# Designing a nanobody against a DUF211 protein

The target is a DUF211 domain-containing protein from Candidatus Bathyarchaeota archaeon: MDIRIKRLVIDALKSRECSIIELSKDLCATSGTDEVNVVVTEVDAKTETIRITMLGGSINYEEVAKVVADHGATIKSIDEVNVYRLKAGLDNG

The starting nanobody, numbered sequentially along its chain: QVQLVESGGGLVQAEGSLRLSCLVSGDTISGKIMGWYRQAPGKQREFVARILSTGAIIYADSVRGRFTISKDNSKKTLYLQMGSLQPEDTAVYYCRLLSGRSYWGQGTQVTVSS

Structure prediction before any mutation:
């Protein structure tokens, strides 16, 4: 059974020095990812809250989480996950 | 302690080549994001190239096709092969390791004369 993630929405906390441009590009380069949108939703003296939206054919959460962590950001919540099943061949009859 | 030490910079004629090295101590580099950045006098530090944990590589448009980033995990060394160098490539080049935070080297000077 092949169940894959096609959409992922993450709420994360980053330091102010973390570049959302670099983070977005690095996230977009993860396996199975086609698009990435990152929005700053709250700005604090030391940190920023960001919303990361990812679309793809088979998003790899383990890779995503590692990229986020390597950039020094912390995932606070996963707010949305859309999955689908790759169907076995359909009966054409 | 994580330390990054760049080497291989120097003076080179336009159209020349250089290879930069960045030796990492105090951490592994396998599976981690590493990159090269540069800063010319009076300018902000700019991105040059980055290797992701997956092995994917991203280049700045200004260096694509002329520079090649690579790493040797066993030697804990990141490389930047620079070809077709031009005077506008003159800068201090910095190595960066992303491992929960940014670690930076001290930089190595590259000077390209016409």
């Amino acid at each position: 059974m092949d169940i894959r993630i096609k959409r992922l929405v993450i709420d994360a906390l980053k330091s102010r020095e973390c570049s959302i441009i670099e983070l977005s590009k690095d996230l977009c380069a993860t396996s199975g990812t086609d698009e990435v949108n990152v929005v700053v939703t709250e700005v604090d003296a030391k940190t920023e809250t960001i919303r990361i939206t990812m679309l793809g054919g088979s998003i790899n959460y383990e890779e995503v989480a590692k990229v986020v962590a390597d950039h020094g950001a912390t995932i606070k919540s996963i707010d949305e996950v859309n999955v689908y099943r790759l169907k076995a061949g359909l009966d054409n009859g | 302690q994580v330390q990054l030490v760049e080497s291989g910079g120097g003076l080179v004629q336009a159209e020349g080549s250089l290879r930069l090295s960045c030796l990492v101590s105090g951490d592994t580099i396998s599976g981690k994001i590493m990159g090269w950045y540069r800063q010319a006098p009076g300018k902000q530090r700019e991105f040059v190239a980055r290797i992701l944990s997956t092995g994917a590589i991203i280049y700045a448009d200004s260096v694509r096709g002329r520079f090649t980033i690579s790493k040797d995990n066993s030697k804990k060394t990141l490389y930047l092969q620079m070809g077709s160098l031009q005077p506008e490539d003159t800068a201090v080049y910095y190595c960066r390791l992303l491992s929960g935070r940014s670690y930076w080297g001290q930089g190595t000077q590259v000077t390209v004369s016409s």

All structures and effects on binding here come from computational prediction rather than laboratory testing.

1. Problem: Is the binder's Ile58→Gly variant predicted to outperform the starting design? Solution: No, it underperforms badly, and the starting design remains the current lead. Ile58 rests against target Lys25, whereas the variant has no reliable placement on the target. Losing that side chain and loosening the backbone are both plausible causes.

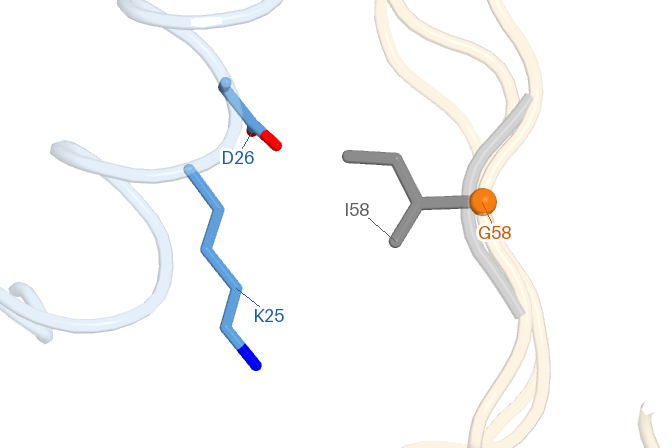
Ile58→Gly overlaid on the earlier pose near target Lys25 and Asp26, with the old side chain gray, the new residue orange and target residues blue. Only one of the repeated predictions is pictured each time, with dashes for its possible hydrogen bonds; the text follows the consensus of the predictions, so the two can differ.

2. Problem: True or false: Arg50→Lys with Thr54→Val changes predicted binding very little. Solution: False; it improves, and this becomes the current lead. Lys50 keeps arginine's salt bridges to target Glu22 and Asp26, while its packing shifts from Glu22 to Asp26. Thr54 lies against target Glu63; valine, with a methyl replacing the hydroxyl, also reaches Lys66 and Val67. Binder Ser53 gains contact with target Lys66 and a hydrogen bond to Asp70, although binder Tyr37 and Ile58 stop packing against target Glu22 and Lys25, respectively. Broader nonpolar contact may explain the gain, but neither substitution is tested alone.

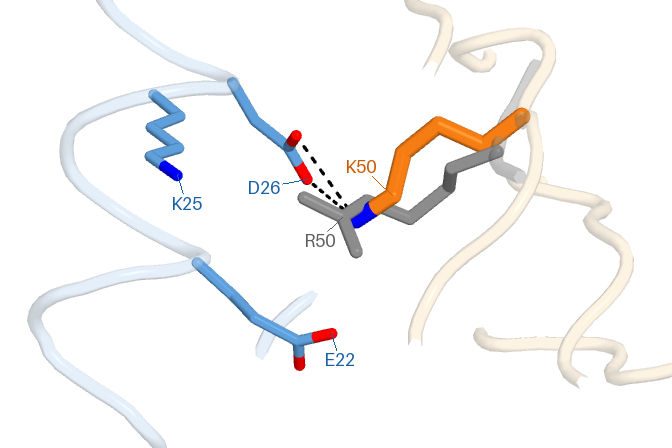
Arg50→Lys beside target Glu22, Lys25 and Asp26.

3. Problem: Is the variant with Leu52→Ser and Ile58→Lys predicted to bind more strongly than the current lead? Solution: No, it appears to bind far more weakly. In the lead, both original side chains lean on target Asp26, and Ile58 also meets Ala29. The variant finds no convincing pose, suggesting that nonpolar packing matters here despite the nearby negative charge.

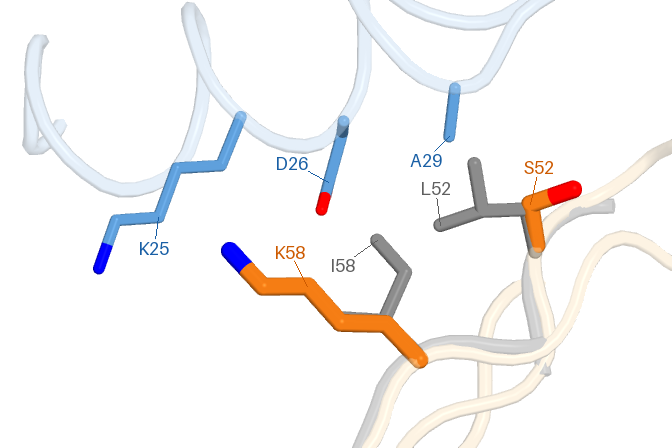
Leu52→Ser and Ile58→Lys overlaid on the earlier pose, with target Lys25, Asp26 and Ala29.

4. Problem: Is Arg96→Asn with Ser99→Leu expected to outperform the current lead? Solution: No, it underperforms. Arg96 forms a salt bridge with target Glu22, while the shorter, neutral asparagine holds no lasting contact. Binder position 99 only grazes target Asp70 either way. The lost charge pair is the likelier cause, and new packing of binder Leu98 against Asp70 does not compensate.

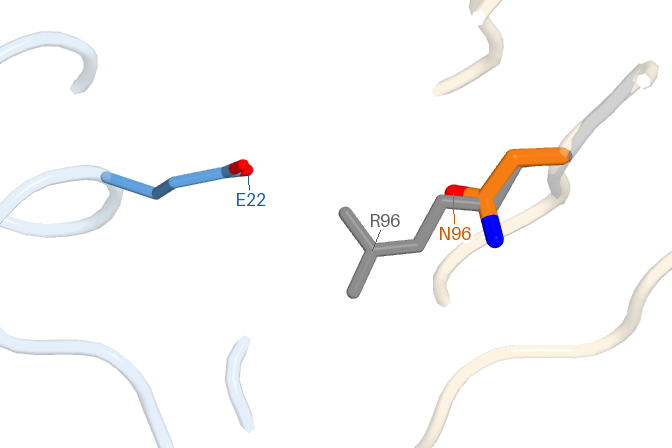
Arg96→Asn with target Glu22.

5. Problem: True or false: Ile33→Pro with Arg96→Glu makes little difference to modelled binding. Solution: False; it deteriorates sharply. The lead sets Ile33 against target Asp70 and pairs Arg96 with target Glu22, but the variant cannot be placed with confidence. Glutamate could repel Glu22, and proline could distort the binder's backbone.

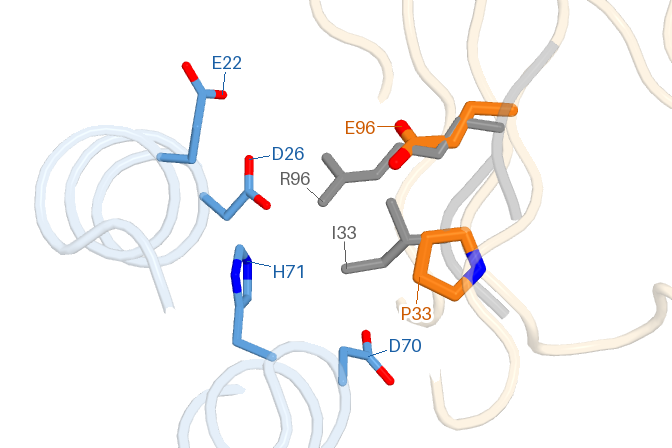
Ile33→Pro and Arg96→Glu with target Glu22, Asp26, Asp70 and His71.

6. Problem: Is the variant with Leu52→Phe and Ile58→Val predicted to bind more strongly? Solution: No, it appears much weaker. The lead's packing against target Asp26 and Ala29 gives way to an uncertain pose. Both new side chains are hydrophobic, so size and shape probably matter too.

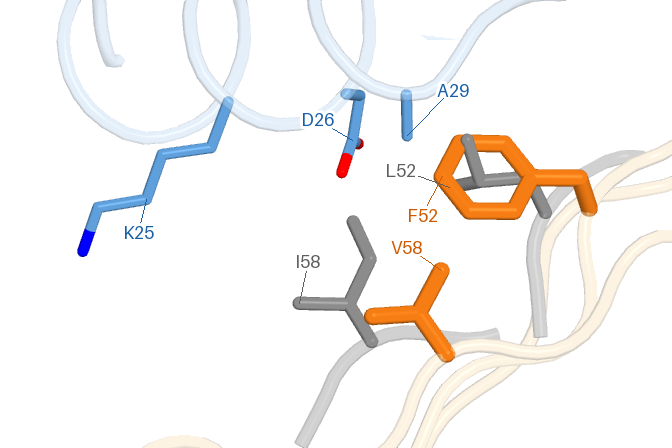
Leu52→Phe and Ile58→Val near target Lys25, Asp26 and Ala29.

7. Problem: Is it correct that Leu52→Tyr with Ile58→Phe outperforms the current lead in predicted binding? Solution: Incorrect; it underperforms by a wide margin. No dependable binding arrangement emerges. Two aromatic rings may be too bulky where leucine and isoleucine meet the target helix at Asp26 and Ala29.

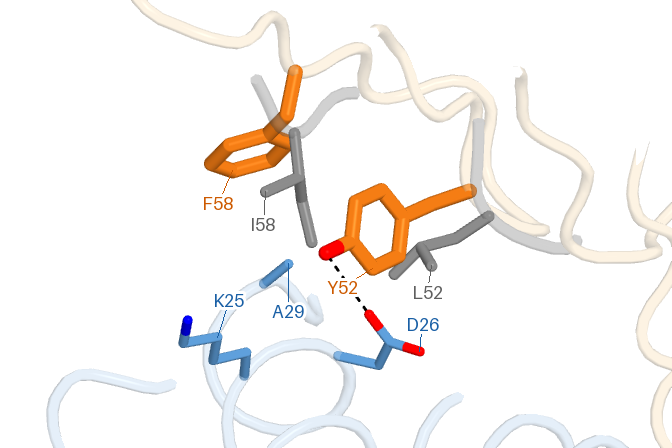
Leu52→Tyr and Ile58→Phe near target Lys25, Asp26 and Ala29.

8. Problem: True or false: Ser53→Pro with Ser99→Ile leaves predicted binding nearly unchanged. Solution: False; it deteriorates. Pro53 keeps contact with target Lys66 and adds Val67, but loses serine's hydrogen bond to Asp70, which position 99 still only brushes. Binder Val54 loses its hold on target Lys66 and Val67. These losses seem to outweigh new packing by binder Leu52 on target Ala29 and binder Leu98 on target Asp70.

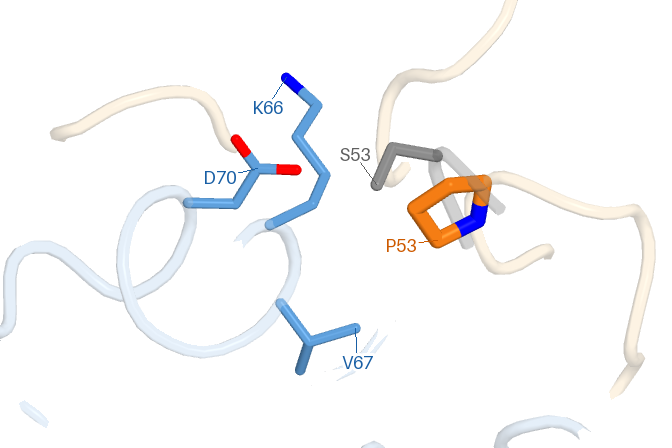
Ser53→Pro with target Lys66, Val67 and Asp70.

9. Problem: Is the Ile58→Leu variant predicted to bind more strongly? Solution: Yes, it appears stronger and becomes the current lead. Both side chains sit against target Asp26 and Ala29, so the contacts alone do not explain the gain. Leucine branches one carbon farther from the backbone, which may fit this helix surface better.

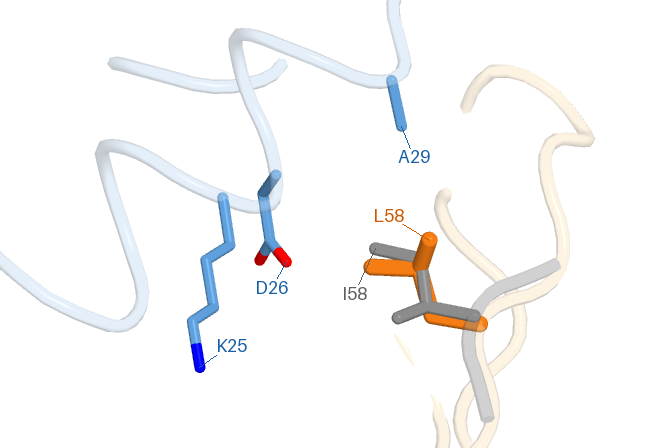
Ile58→Leu beside target Lys25, Asp26 and Ala29.

10. Problem: Is Gly31→Leu with Gly100→Pro expected to outperform the current lead? Solution: No, performance is on par, and the lead stays. The backbone of Gly31 hydrogen-bonds to target Lys66, and that of Gly100 to the backbone of target Asp70. Leu31 makes no persistent contact, while Pro100, lacking an amide hydrogen, instead rests on target His71 and Gly72. Binder Tyr37 and Lys50 also lose their polar links to target Glu22, and binder Ser53 its packing on target Lys66. Proline's new contacts may offset these losses, though the balance is unclear.

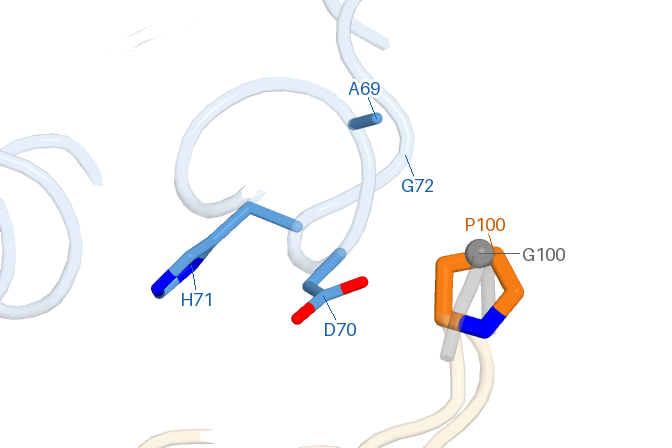
Gly100→Pro with target Ala69, Asp70, His71 and Gly72.

11. Problem: True or false: Ser99→Ala changes computed binding very little. Solution: True, and the lead is kept. Either residue merely skims target Asp70, so the serine hydroxyl seems to contribute little.

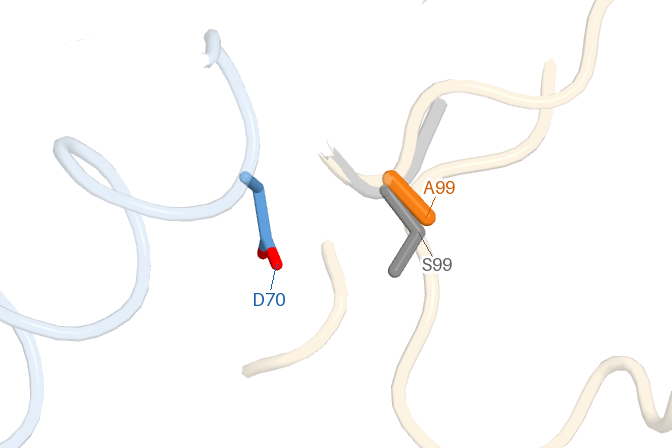
Ser99→Ala near target Asp70.

12. Problem: Is the variant with Leu52→Phe and Leu98→Thr predicted to bind more strongly? Solution: No, it appears far weaker. In the lead, Leu52 contacts target Asp26 and Leu98 contacts target His71; the variant has no trustworthy pose. Crowding at the first site, reduced nonpolar contact at the second, or both could be responsible.

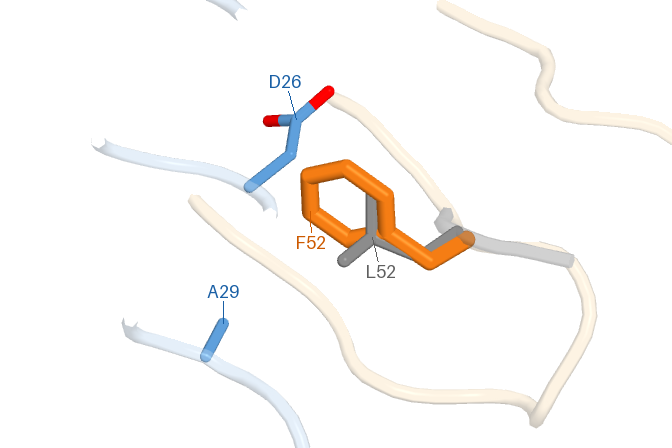
Leu52→Phe overlaid on the earlier pose, with target Asp26 and Ala29.

13. Problem: Is it correct that Leu98→Trp outperforms the current lead in modelled binding? Solution: Incorrect; it underperforms severely. Tryptophan still lies against target His71, but the backbone hydrogen bond between binder Gly100 and target Asp70 disappears. The large ring system probably nudges the binder's CDR3 loop out of position.

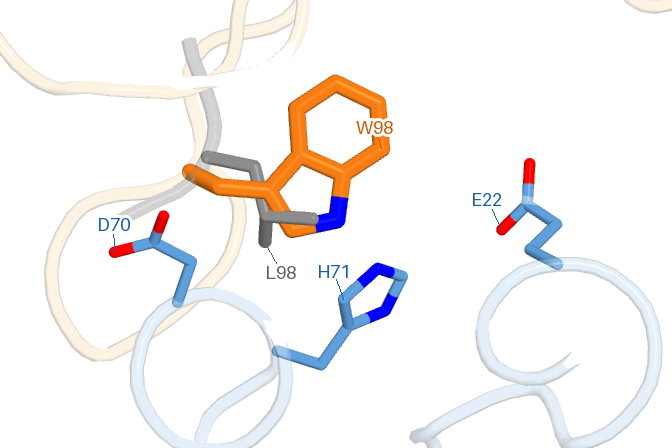
Leu98→Trp with target Glu22, Asp70 and His71.

14. Problem: True or false: Ala56→Phe with Ser99→Thr has little effect on predicted binding. Solution: False; it deteriorates. Ala56 hardly reaches target Ala29, whereas phenylalanine spreads across target Ala29, Thr30 and Ser31. Position 99 stays at the fringe of target Asp70, and binder Val54 loses contact with target Val67. The ring may win its extra contacts at the expense of the neighboring fit.

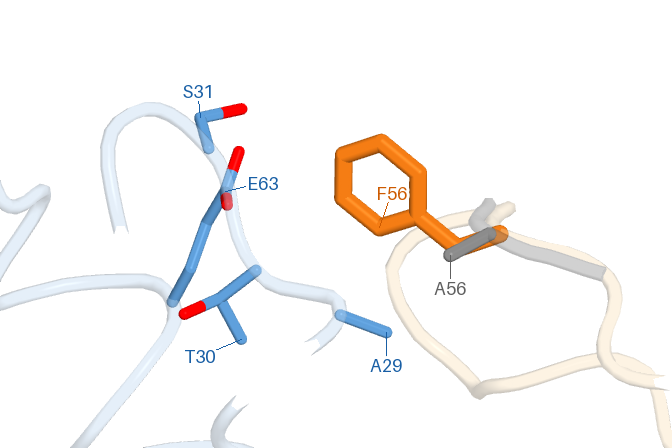
Ala56→Phe with target Ala29, Thr30, Ser31 and Glu63.

15. Problem: Is the variant with Gly31→Ser and Ile33→Thr predicted to bind more strongly? Solution: Yes, it appears stronger and becomes the current lead. Binder position 31 trades its backbone hydrogen bond to target Lys66 for a glancing contact. Where Ile33 simply presses against target Asp70, Thr33 forms a hydrogen bond. Giving that acidic residue a polar partner plausibly drives the gain, though the two substitutions cannot be separated.

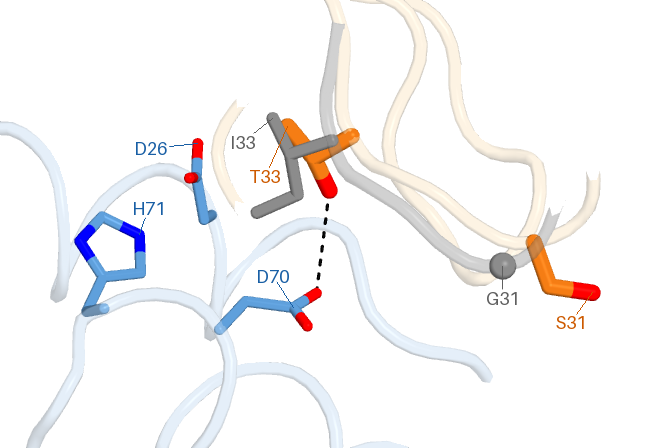
Gly31→Ser and Ile33→Thr with target Asp26, Asp70 and His71.

16. Problem: Is Leu52→Arg with Gly100→Leu expected to outperform the current lead? Solution: No, it falls far short. The lead has Leu52 against target Asp26 and Gly100 bonded to the backbone of target Asp70, while the variant's placement is uncertain. Arginine may be too long despite its complementary charge, and leucine may disfavor the loop shape that glycine allows.

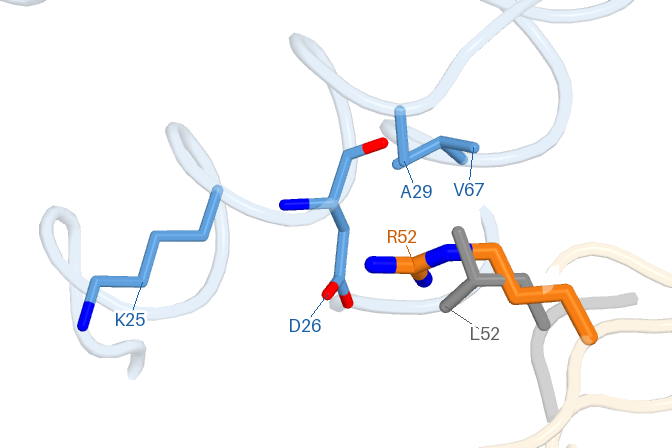
Leu52→Arg overlaid on the earlier pose, with target Lys25, Asp26, Ala29 and Val67.

17. Problem: True or false: Leu52→Phe with Arg101→Tyr changes predicted binding very little. Solution: False; it deteriorates greatly, and no reliable pose remains. In the lead, Arg101 scarcely meets target Asp70, whereas Leu52 sits against target Asp26. Every variant carrying Phe52 fares badly, which points to that ring, although it always comes with another substitution.

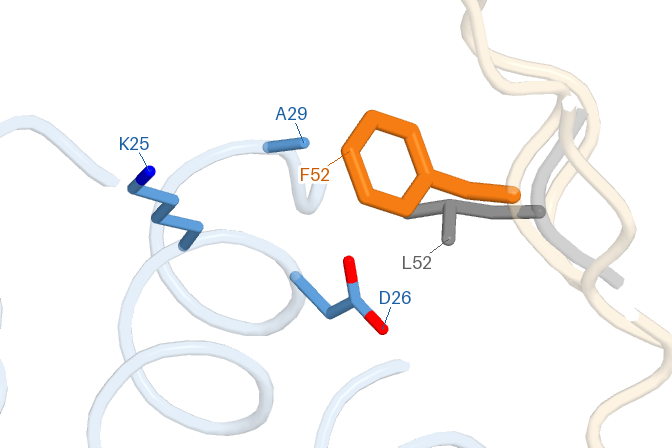
Leu52→Phe near target Lys25, Asp26 and Ala29.

The best design comes from trial 15 and carries Gly31→Ser, Ile33→Thr, Arg50→Lys, Thr54→Val and Ile58→Leu. It is predicted to bind far better than the starting nanobody, with a confidently modelled interface.

Its sequence is: QVQLVESGGGLVQAEGSLRLSCLVSGDTISSKTMGWYRQAPGKQREFVAKILSVGAILYADSVRGRFTISKDNSKKTLYLQMGSLQPEDTAVYYCRLLSGRSYWGQGTQVTVSS

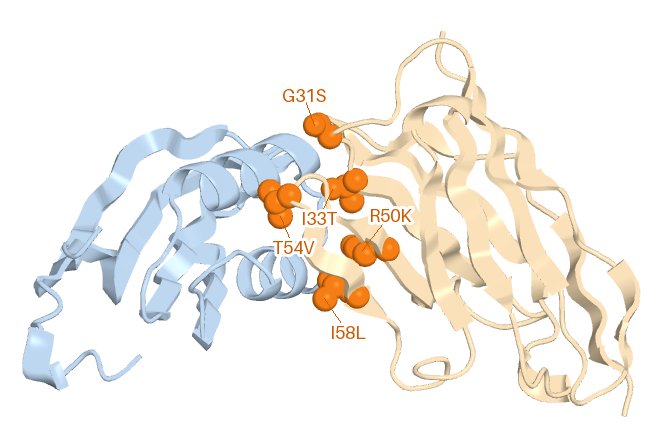
The final complex, with the target pale blue, the binder pale orange and side chains that differ from the start as orange spheres.

The predictions favor a binder that gives this target's acidic helical surface charged and polar partners. Binder Lys50 pairs with target Glu22 and Asp26, while binder Arg96 and Tyr37 add a salt bridge and a hydrogen bond to Glu22. Target Asp70 takes hydrogen bonds from the binder's small, polar Thr33 and Ser53 and from its Gly100 backbone.

Around these links, the predictions favor modest aliphatic side chains: binder Leu52 against target Asp26, Ala56 and Leu58 against target Ala29, Val54 against target Glu63, Lys66 and Val67, and Leu98 against target Asp70 and His71. Binder position 99 is peripheral and tolerates alanine.

The clearest things to avoid in the binder are glycine at 58 and tryptophan at 98. Paired substitutions also argue, less directly, against replacing Leu52, removing the positive charge at 96, putting proline at 33 or 53, or adding aromatic bulk at 56 or 58.